# Replacing residues in a minibinder against ADP-ribose pyrophosphatase

A phenylalanine sits among arginines and glutamates on one helix of the target, ADP-ribose pyrophosphatase from Aurantimonadaceae. That helix and its neighbouring loops form the site for a 74-residue minibinder.

Target sequence: MMQLHFDETKVLVYARRGEMLLVFDEPDCPQVLTQVPGGTVEPGETPREAAFREFAEETGFAIAPPLHELGVQQHRYEHDGRLIRHERHCYAFDAPDELPAEWHHVEGQPSQGEPVLFRLFWIPLAEARLRLGYAMSEMLSAPFFHPR

Starting binder: MSSLDVEFDPGESLKMRYKMPAVFYVMWEELGDPEEAKELFLRVYERYKEEGAETFEEFRAIAREALEEELARR

Backbone model:
């Protein structure tokens, strides 16, 4: 039986500060699992450009270079009889201490729907390995998080 | 930490104000120096305005050309 496919290129950004990782949830939508910042690569952008853009849009803060490549993750799931496949270009950086311990940020001009309220906060990397939704914890195995 | 502190024209869309700085951060990575990247970005933004360009693709093309010229000088 043939399944319908939907493919999309995404970026994810893992901001580390010491042993902590920046994550967000949506206070107005508790069904949405805890995530790292990210989003869809738009036409004409490289994935790296999209990572810088999406982080700023979702957190209100800029990524401090260098932006490290963690790898590419294929994430697949079924929805309404469709096989959805995301190609995720995953990046990380060491975040500066200036970022707050917790803050709220509203998408200024969402491309669709109403503005979304994000709550940004830090959790220990050990907790993130168990708590991140949407298979986002898999990239925490990358060498960036486990220096030899 | 250096950051991009540029005054965008009031008519620039919010989407462009997120997309254009992403190019600055890529320039920073390519040049290895944030102050050189800022100087280049400001020249690119001025050229973009002088040419009457309106799209991110136009901005990126101007930026790509300027970055290539800068790297060739090194």
């Amino acid at each position: 039986m043939m399944q319908l496919h939907f493919d999309e290129t995404k970026v994810l950004v893992y901001a580390r500060r010491g042993e902590m990782l920046l994550v967000f949830d949506e206070p107005d939508c508790p069904q949405v699992l805890t995530q790292v910042p990210g989003g869809t690569v738009e036409p004409g952008e490289t994935p790296r450009e999209a990572a810088f853009r999406e982080f700023a849009e979702e957190t209100g803060f800029a990524i401090a270079p260098p932006l490290h490549e963690l790898g590419v993750q294929q994430h697949r799931y079924e929805h309404d009889g469709r096989l959805i496949r995301h190609e995720r270009h995953c990046y990380a950086f060491d975040a500066p201490d200036e970022l707050p311990a917790e803050w709220h940020h509203v998408e200024g001009q969402p491309s669709q729907g109403e503005p979304v309220l994000f709550r940004l906060f830090w959790i220990p990397l050990a907790e993130a390995r168990l708590r991140l939704g949407y298979a986002m914890s898999e990239m925490l195995s990358a060498p960036f998080f486990h220096p030899r | 930490m250096s950051s991009l502190d540029v005054e965008f024209d009031p008519g620039e869309s919010l989407k462009m104000r997120y997309k254009m700085p992403a190019v600055f951060y890529v320039m920073w990575e390519e040049l290895g120096d944030p102050e050189e990247a800022k100087e280049l970005f400001l020249r690119v933004y001025e050229r973009y305005k002088e040419e009457g360009a309106e799209t991110f693709e136009e901005f990126r093309a101007i930026a790509r050309e300027a970055l290539e010229e800068e790297l060739a000088r090194r």

All structures and binding effects here are computed and would need experiments to confirm them. Each mutant is made from, and compared with, the best design so far, called the reference. Replacements are always in the binder.

## Leu14Ser/Tyr18Val/Phe56Lys

Problem: Would dropping Leu14Ser/Tyr18Val/Phe56Lys mean missing a better binder?

Solution: No, predicted binding declines sharply. In helix 1, Leu14 touches target Gly108 and Gln109, and Tyr18 lies against target Arg53, Ala56 and Glu57. In helix 3, Phe56 meets target Glu45. The mutant cannot be placed reliably, perhaps because three large packing groups go at once.

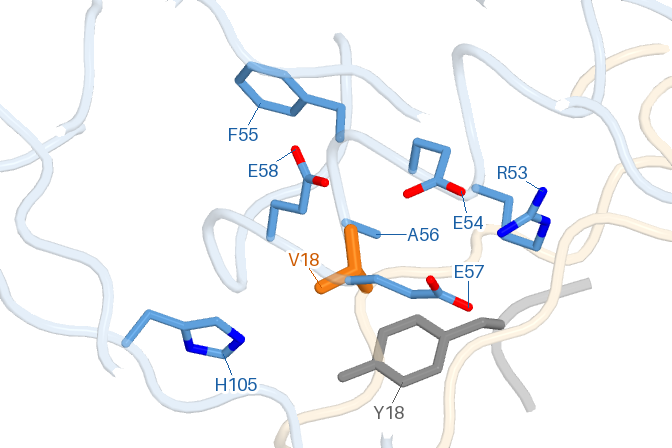
Tyr18Val overlaid on the earlier pose, with the old side chain gray, the new one orange, and target residues, including Arg53, Ala56 and Glu57, blue. These views use one predicted model apiece and draw its polar contacts as dashes; the text counts only contacts that most of the models share.

## Lys19Tyr/Glu57Ala/Arg60Trp

Problem: Is binding preserved in Lys19Tyr/Glu57Ala/Arg60Trp?

Solution: No, it is predicted to be greatly reduced. Lys19 and Arg60 form salt bridges with target Glu42 and Glu49 respectively, while binder Glu57 only grazes target Pro43. Neutral aromatic rings cannot keep those bridges and may crowd the interface, though the mutant's pose is uncertain.

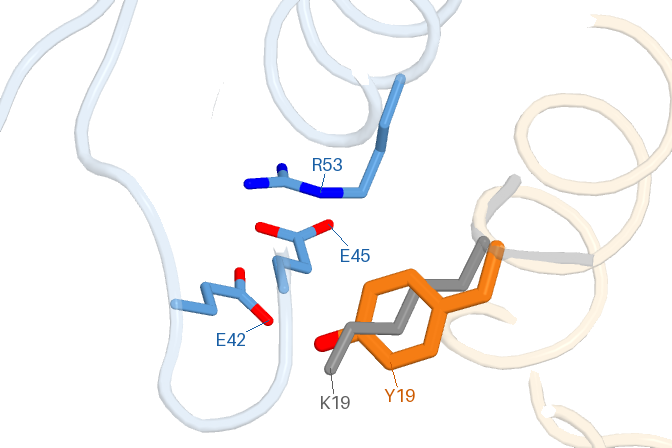
Lys19Tyr overlaid on the earlier pose, beside target Glu42, Glu45 and Arg53.

## Met1Phe

Problem: Were the binder to carry Met1Phe, how would it fare?

Solution: Worse than the reference, by prediction. Met1, in the N-terminal loop, rests against target Ala64 and Pro96. A rigid ring may fit there less easily than flexible methionine, but no dependable pose confirms this.

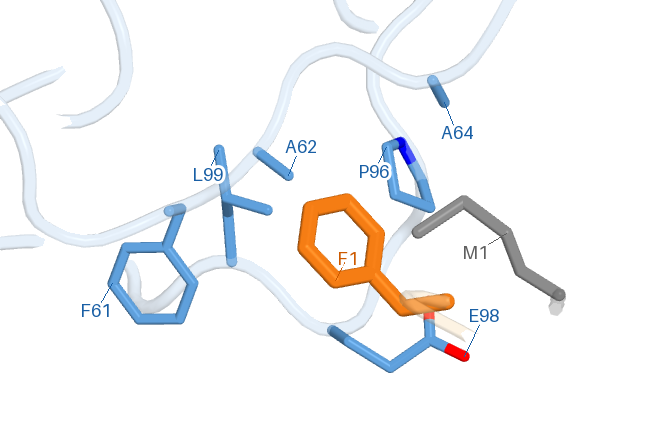
Met1Phe near target Phe61, Ala64 and Pro96.

## Arg60Leu

Problem: What, in brief, does Arg60Leu do to binding?

Solution: A steep predicted decline. Arg60 reaches from helix 3 to pair with target Glu49. Leucine removes the charge and brings a greasy group toward a polar patch, which may explain why no clear binding mode emerges.

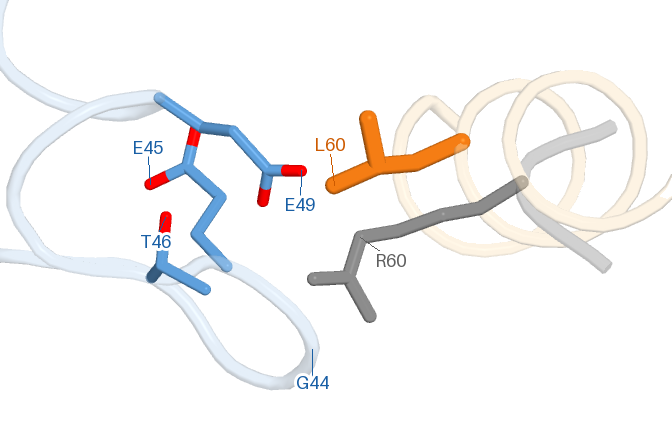
Arg60Leu near target Gly44, Glu45 and Glu49.

## Val26Tyr/Trp28Met/Phe56Lys

Problem: How does Val26Tyr/Trp28Met/Phe56Lys compare with the reference in affinity?

Solution: Its computed affinity falls far short. Val26 nestles against target Arg48 and Phe52, Trp28 against target Pro65, and Phe56 against target Glu45. Tyrosine may be too large for the valine's place, but with three replacements and an unresolved pose, the cause stays open.

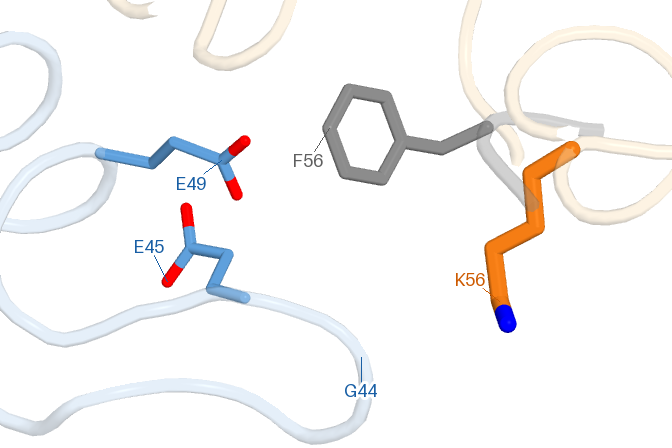
Phe56Lys overlaid on the earlier pose, beside target Gly44, Glu45 and Glu49.

## Tyr18Asn/Glu29Ile

Problem: Does Tyr18Asn/Glu29Ile gain or lose affinity?

Solution: It loses heavily in the prediction, and its placement is unreliable. Glu29, in helix 1, forms a salt bridge with target Arg48, hydrogen-bonds to the backbone of target Leu67, and touches target Phe52 and Pro65. Isoleucine can make neither polar link, and asparagine lacks the broad ring of Tyr18.

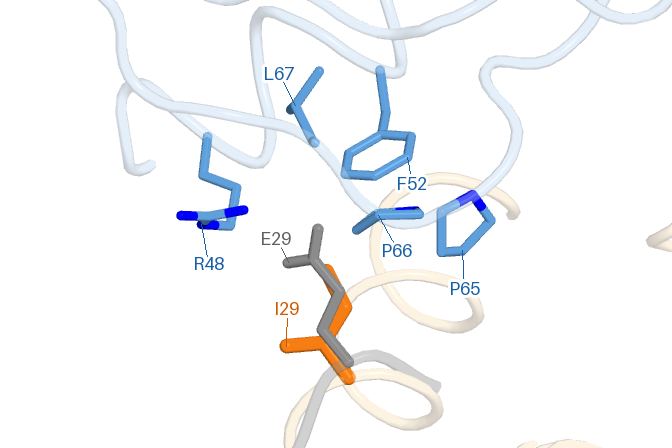
Glu29Ile near target Arg48, Phe52 and Leu67.

## Glu29Leu

Problem: Would leaving out Glu29Leu mean overlooking a better binder?

Solution: No, modelled binding drops steeply, with no trustworthy pose. This mutant isolates position 29. Leucine could still offer nonpolar contact, so the loss suggests that the glutamate's bonds to target Arg48 and Leu67 are what count.

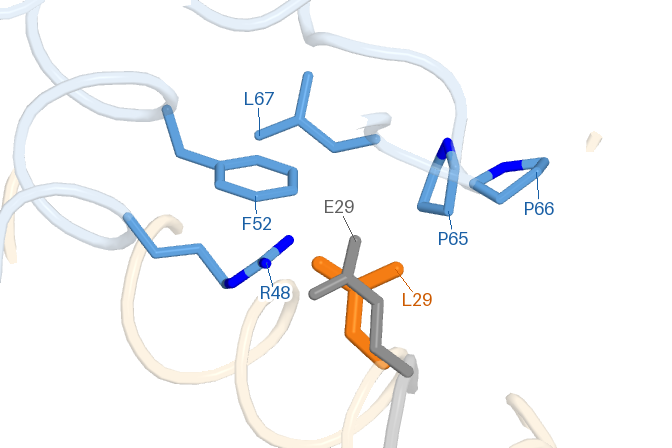
Glu29Leu near target Arg48, Pro65 and Leu67.

## Tyr25Trp/Trp28Tyr/Arg60Leu

Problem: Does binding hold up in Tyr25Trp/Trp28Tyr/Arg60Leu?

Solution: No, it is expected to be much weaker. Tyr25 lies on target Phe52, Ala62 and Pro65, and Trp28 shares that proline. The new contacts are undetermined. Since Arg60Leu alone causes a large decline, the result says little about the aromatic swaps.

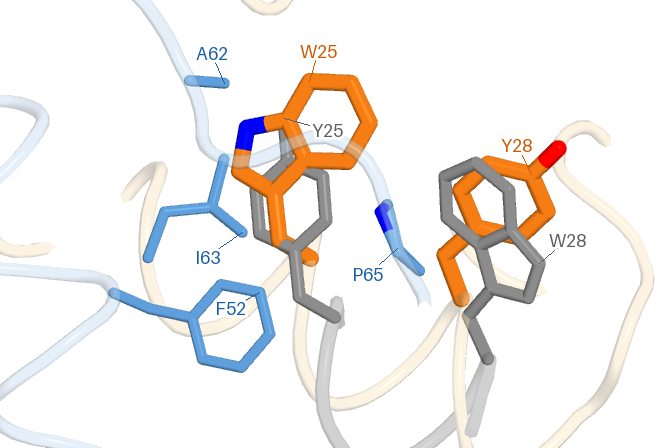
Tyr25Trp/Trp28Tyr near target Phe52, Ala62 and Pro65.

## Lys19Arg/Glu57Pro

Problem: How would a binder carrying Lys19Arg/Glu57Pro fare?

Solution: It is predicted to do worse than the reference. Arginine keeps the charge that Lys19 offers target Glu42, but changes its shape. Proline, near target Pro43, may disturb binder helix 3. Either could be responsible, and the mutant's position remains unclear.

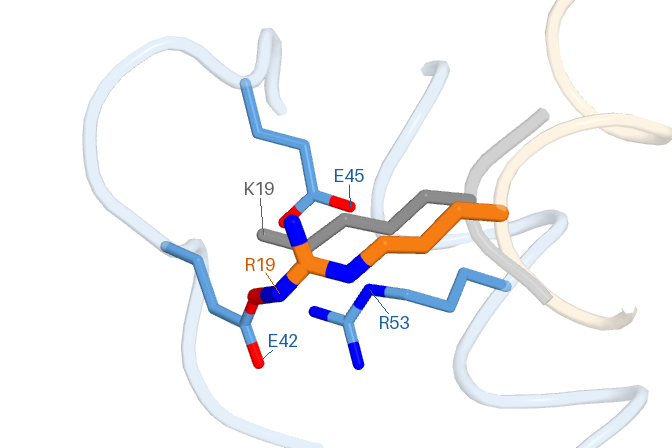
Lys19Arg near target Glu42, Glu45 and Arg53.

## Tyr25Val

Problem: What is the predicted effect of Tyr25Val on binding?

Solution: Decline. Valine may be too short to reach target Phe52 as tyrosine does, and its branching next to the backbone suits a helix poorly. Both ideas are inferences, as no firm pose is found.

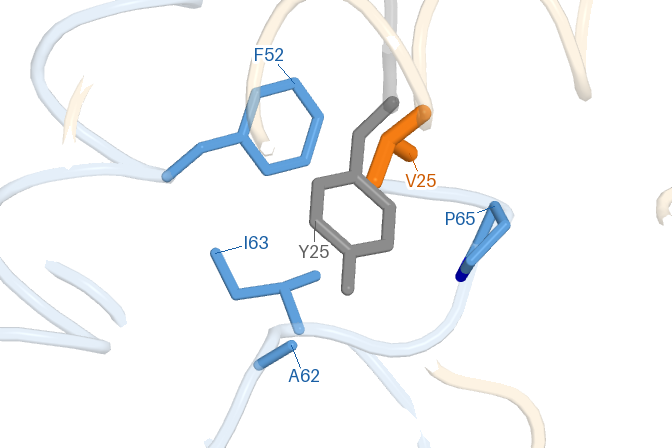
Tyr25Val near target Phe52, Ala62 and Pro65.

## Tyr18Asn

Problem: How does the affinity of Tyr18Asn compare with that of the reference?

Solution: It is predicted to fall short. The tyrosine spans target Arg53, Ala56 and Glu57, and a small polar amide probably cannot cover that surface. Where the asparagine would sit is uncertain.

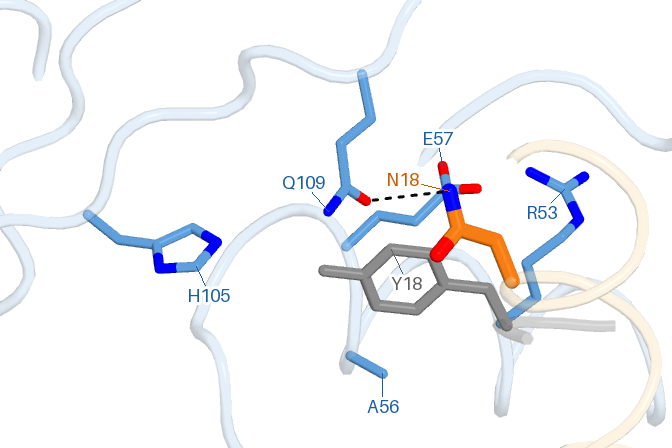
Tyr18Asn near target Arg53, Ala56 and Glu57.

## Ala22Gln/Glu29Leu

Problem: Is affinity gained or lost with Ala22Gln/Glu29Leu?

Solution: Much of the computed affinity is lost, along with any reliable pose. Ala22 sits against target Glu49, where glutamine might be cramped. However, Glu29Leu is very costly alone, so the glutamine cannot be judged.

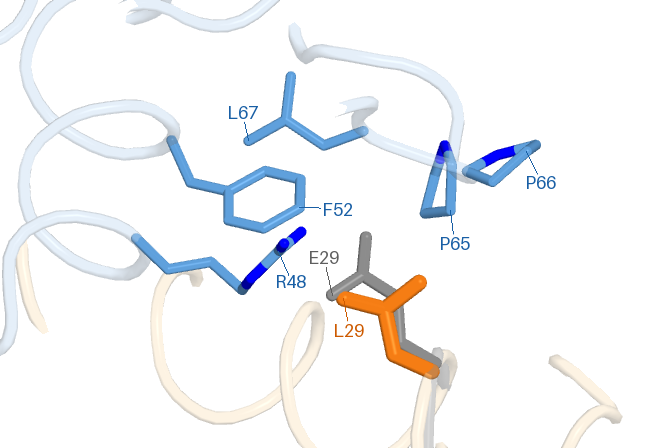
Glu29Leu overlaid on the earlier pose, beside target Arg48, Phe52 and Leu67.

## Arg60Ser

Problem: Would dropping Arg60Ser mean missing a better binder?

Solution: Yes, it is predicted to bind far better, and it replaces the starting design as the reference. Serine gives up the salt bridge with target Glu49 and only brushes target Gly44, while binder Ala22 gains contact with target Arg53. These contacts hardly explain so large a gain. A small polar residue may let the helices settle in a way that bulkier arginine and leucine do not.

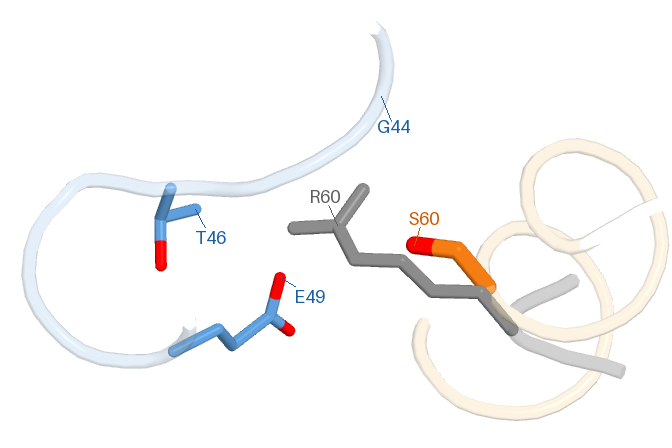
Arg60Ser near target Gly44, Thr46 and Glu49.

## Val26Glu/Phe56Leu

Problem: Is binding maintained in Val26Glu/Phe56Leu?

Solution: No, predicted binding is greatly reduced and the pose is in doubt. Glutamate may be partly buried where Val26 meets target Phe52, at a cost that nearby target Arg48 does not repay. Leucine also removes the flat ring that covers target Gly44 and Glu45. The two effects cannot be separated.

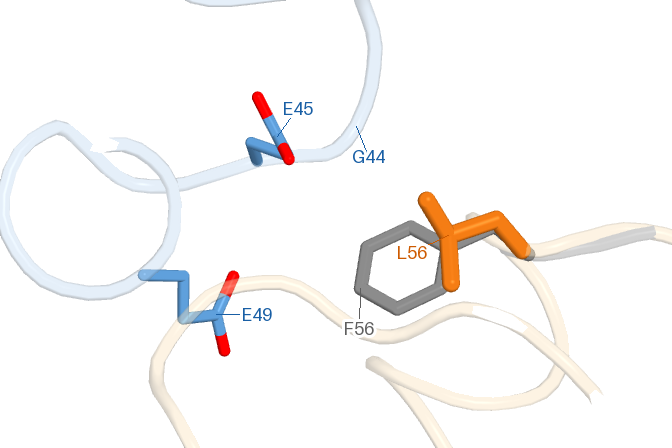
Phe56Leu overlaid on the earlier pose, beside target Gly44, Glu45 and Glu49.

## Pro21Thr/Tyr25Leu

Problem: Were the binder to carry Pro21Thr/Tyr25Leu, how would it fare?

Solution: Better than the reference, by prediction, so both replacements are carried forward. Leu25 keeps the contact with target Phe52 but lets go of target Ala62 and Pro65. Binder Glu29 shifts its packing from target Phe52 to Arg48. Binder Lys15 gains a salt bridge with target Glu57, although it also nears the like charge of target Arg53.

Position 21 makes no lasting target contact before or after. Removing its proline may steady helix 1, and leucine favors helices, but neither replacement is tested alone.

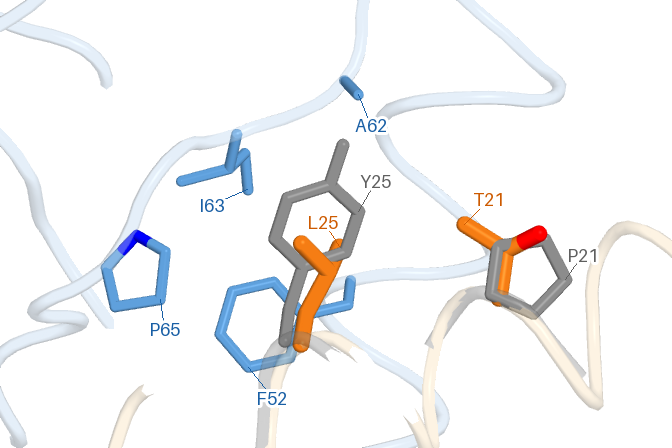
Pro21Thr/Tyr25Leu with target Phe52, Ala62 and Pro65.

## Met1Leu

Problem: What, in brief, does Met1Leu do to binding?

Solution: Essentially nothing in the prediction, so the reference stands. Met1 by now only skims target Phe61 and Ala62, and leucine finds no consistent contact, so there is probably little at stake. Binder Lys19 loses its contact with target Arg53 without evident cost.

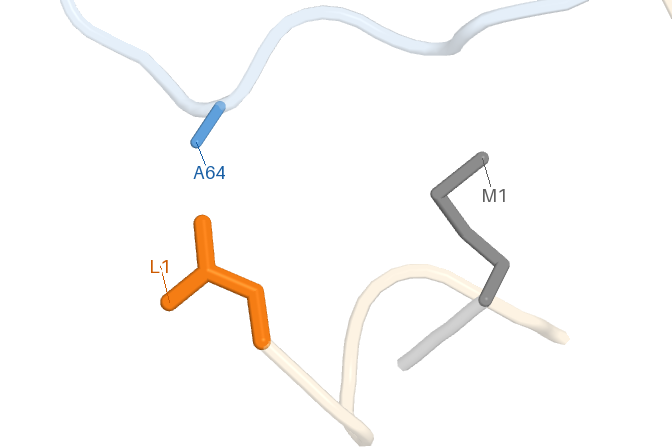
Met1Leu with target Ala64, the old binder overlaid on the new pose.

## Met1Leu/Ser2Ala/Glu46Arg

Problem: How does Met1Leu/Ser2Ala/Glu46Arg compare with the reference in affinity?

Solution: It is predicted to outperform the reference, and all three replacements are kept. Leu1 now tucks against target Phe61, Pro96, Glu98 and Leu99. Where Ser2 has no stable contact, Ala2 lies along target Ala62, Ile63 and Ala64, with a backbone-to-backbone hydrogen bond to Ala62. Binder Glu29 also picks up target Pro66.

Position 46, in helix 2, has no persistent target contact with either side chain. Since Met1Leu alone changes little, the gain appears to need at least one of the other replacements. The contacts point toward Ser2Ala, but an indirect effect of Glu46Arg is possible.

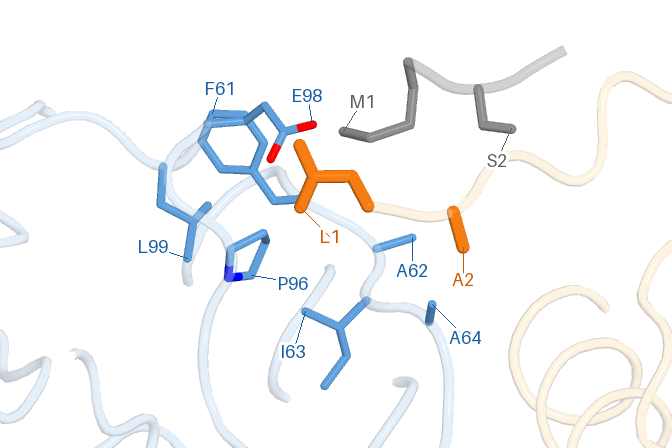
Met1Leu/Ser2Ala with target Phe61, Ala62, Pro96 and Leu99, the old binder overlaid on the new pose.

## Met1Leu/Ser2Ala/Pro21Thr/Tyr25Leu/Glu46Arg/Arg60Ser

The best design overall carries these six replacements. It is predicted to bind far better than the starting binder, and its interface is modelled with confidence.

Final sequence: LASLDVEFDPGESLKMRYKMTAVFLVMWEELGDPEEAKELFLRVYRRYKEEGAETFEEFSAIAREALEEELARR

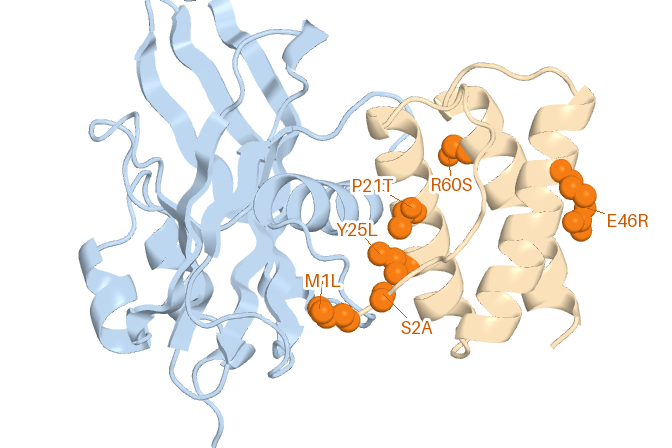
The whole final complex, with the target pale blue, the binder pale orange, and side chains that differ from the start as orange spheres.

## What this target wants from a binder

The predictions favor a helix that lays compact nonpolar side chains around target Phe52, here binder Ala22, Leu25 and Val26. Beside them, a broad ring at position 18 covers target Arg53, Ala56 and Glu57, and Trp28 meets target Ala64 and Pro65. Charges flank this patch: binder Glu29 links to target Arg48 and the Leu67 backbone, while binder Lys15 and Lys19 pair with target Glu42. Of these, Glu29 and Tyr18 have direct support from single replacements.

In helix 3, the predictions favor a small polar residue at position 60. In the final model, Ser60 hydrogen-bonds to the backbone of target Gly44, which binder Phe56 also covers. At the N-terminus, the favored design sets Leu1 and Ala2 against the target loops around Phe61 and Pro96.

The predictions argue against leucine at position 29 or 60, valine at 25, asparagine at 18 and phenylalanine at 1. Replacing Lys19, Val26 or Phe56 also looks risky, though that evidence comes only from combined mutants.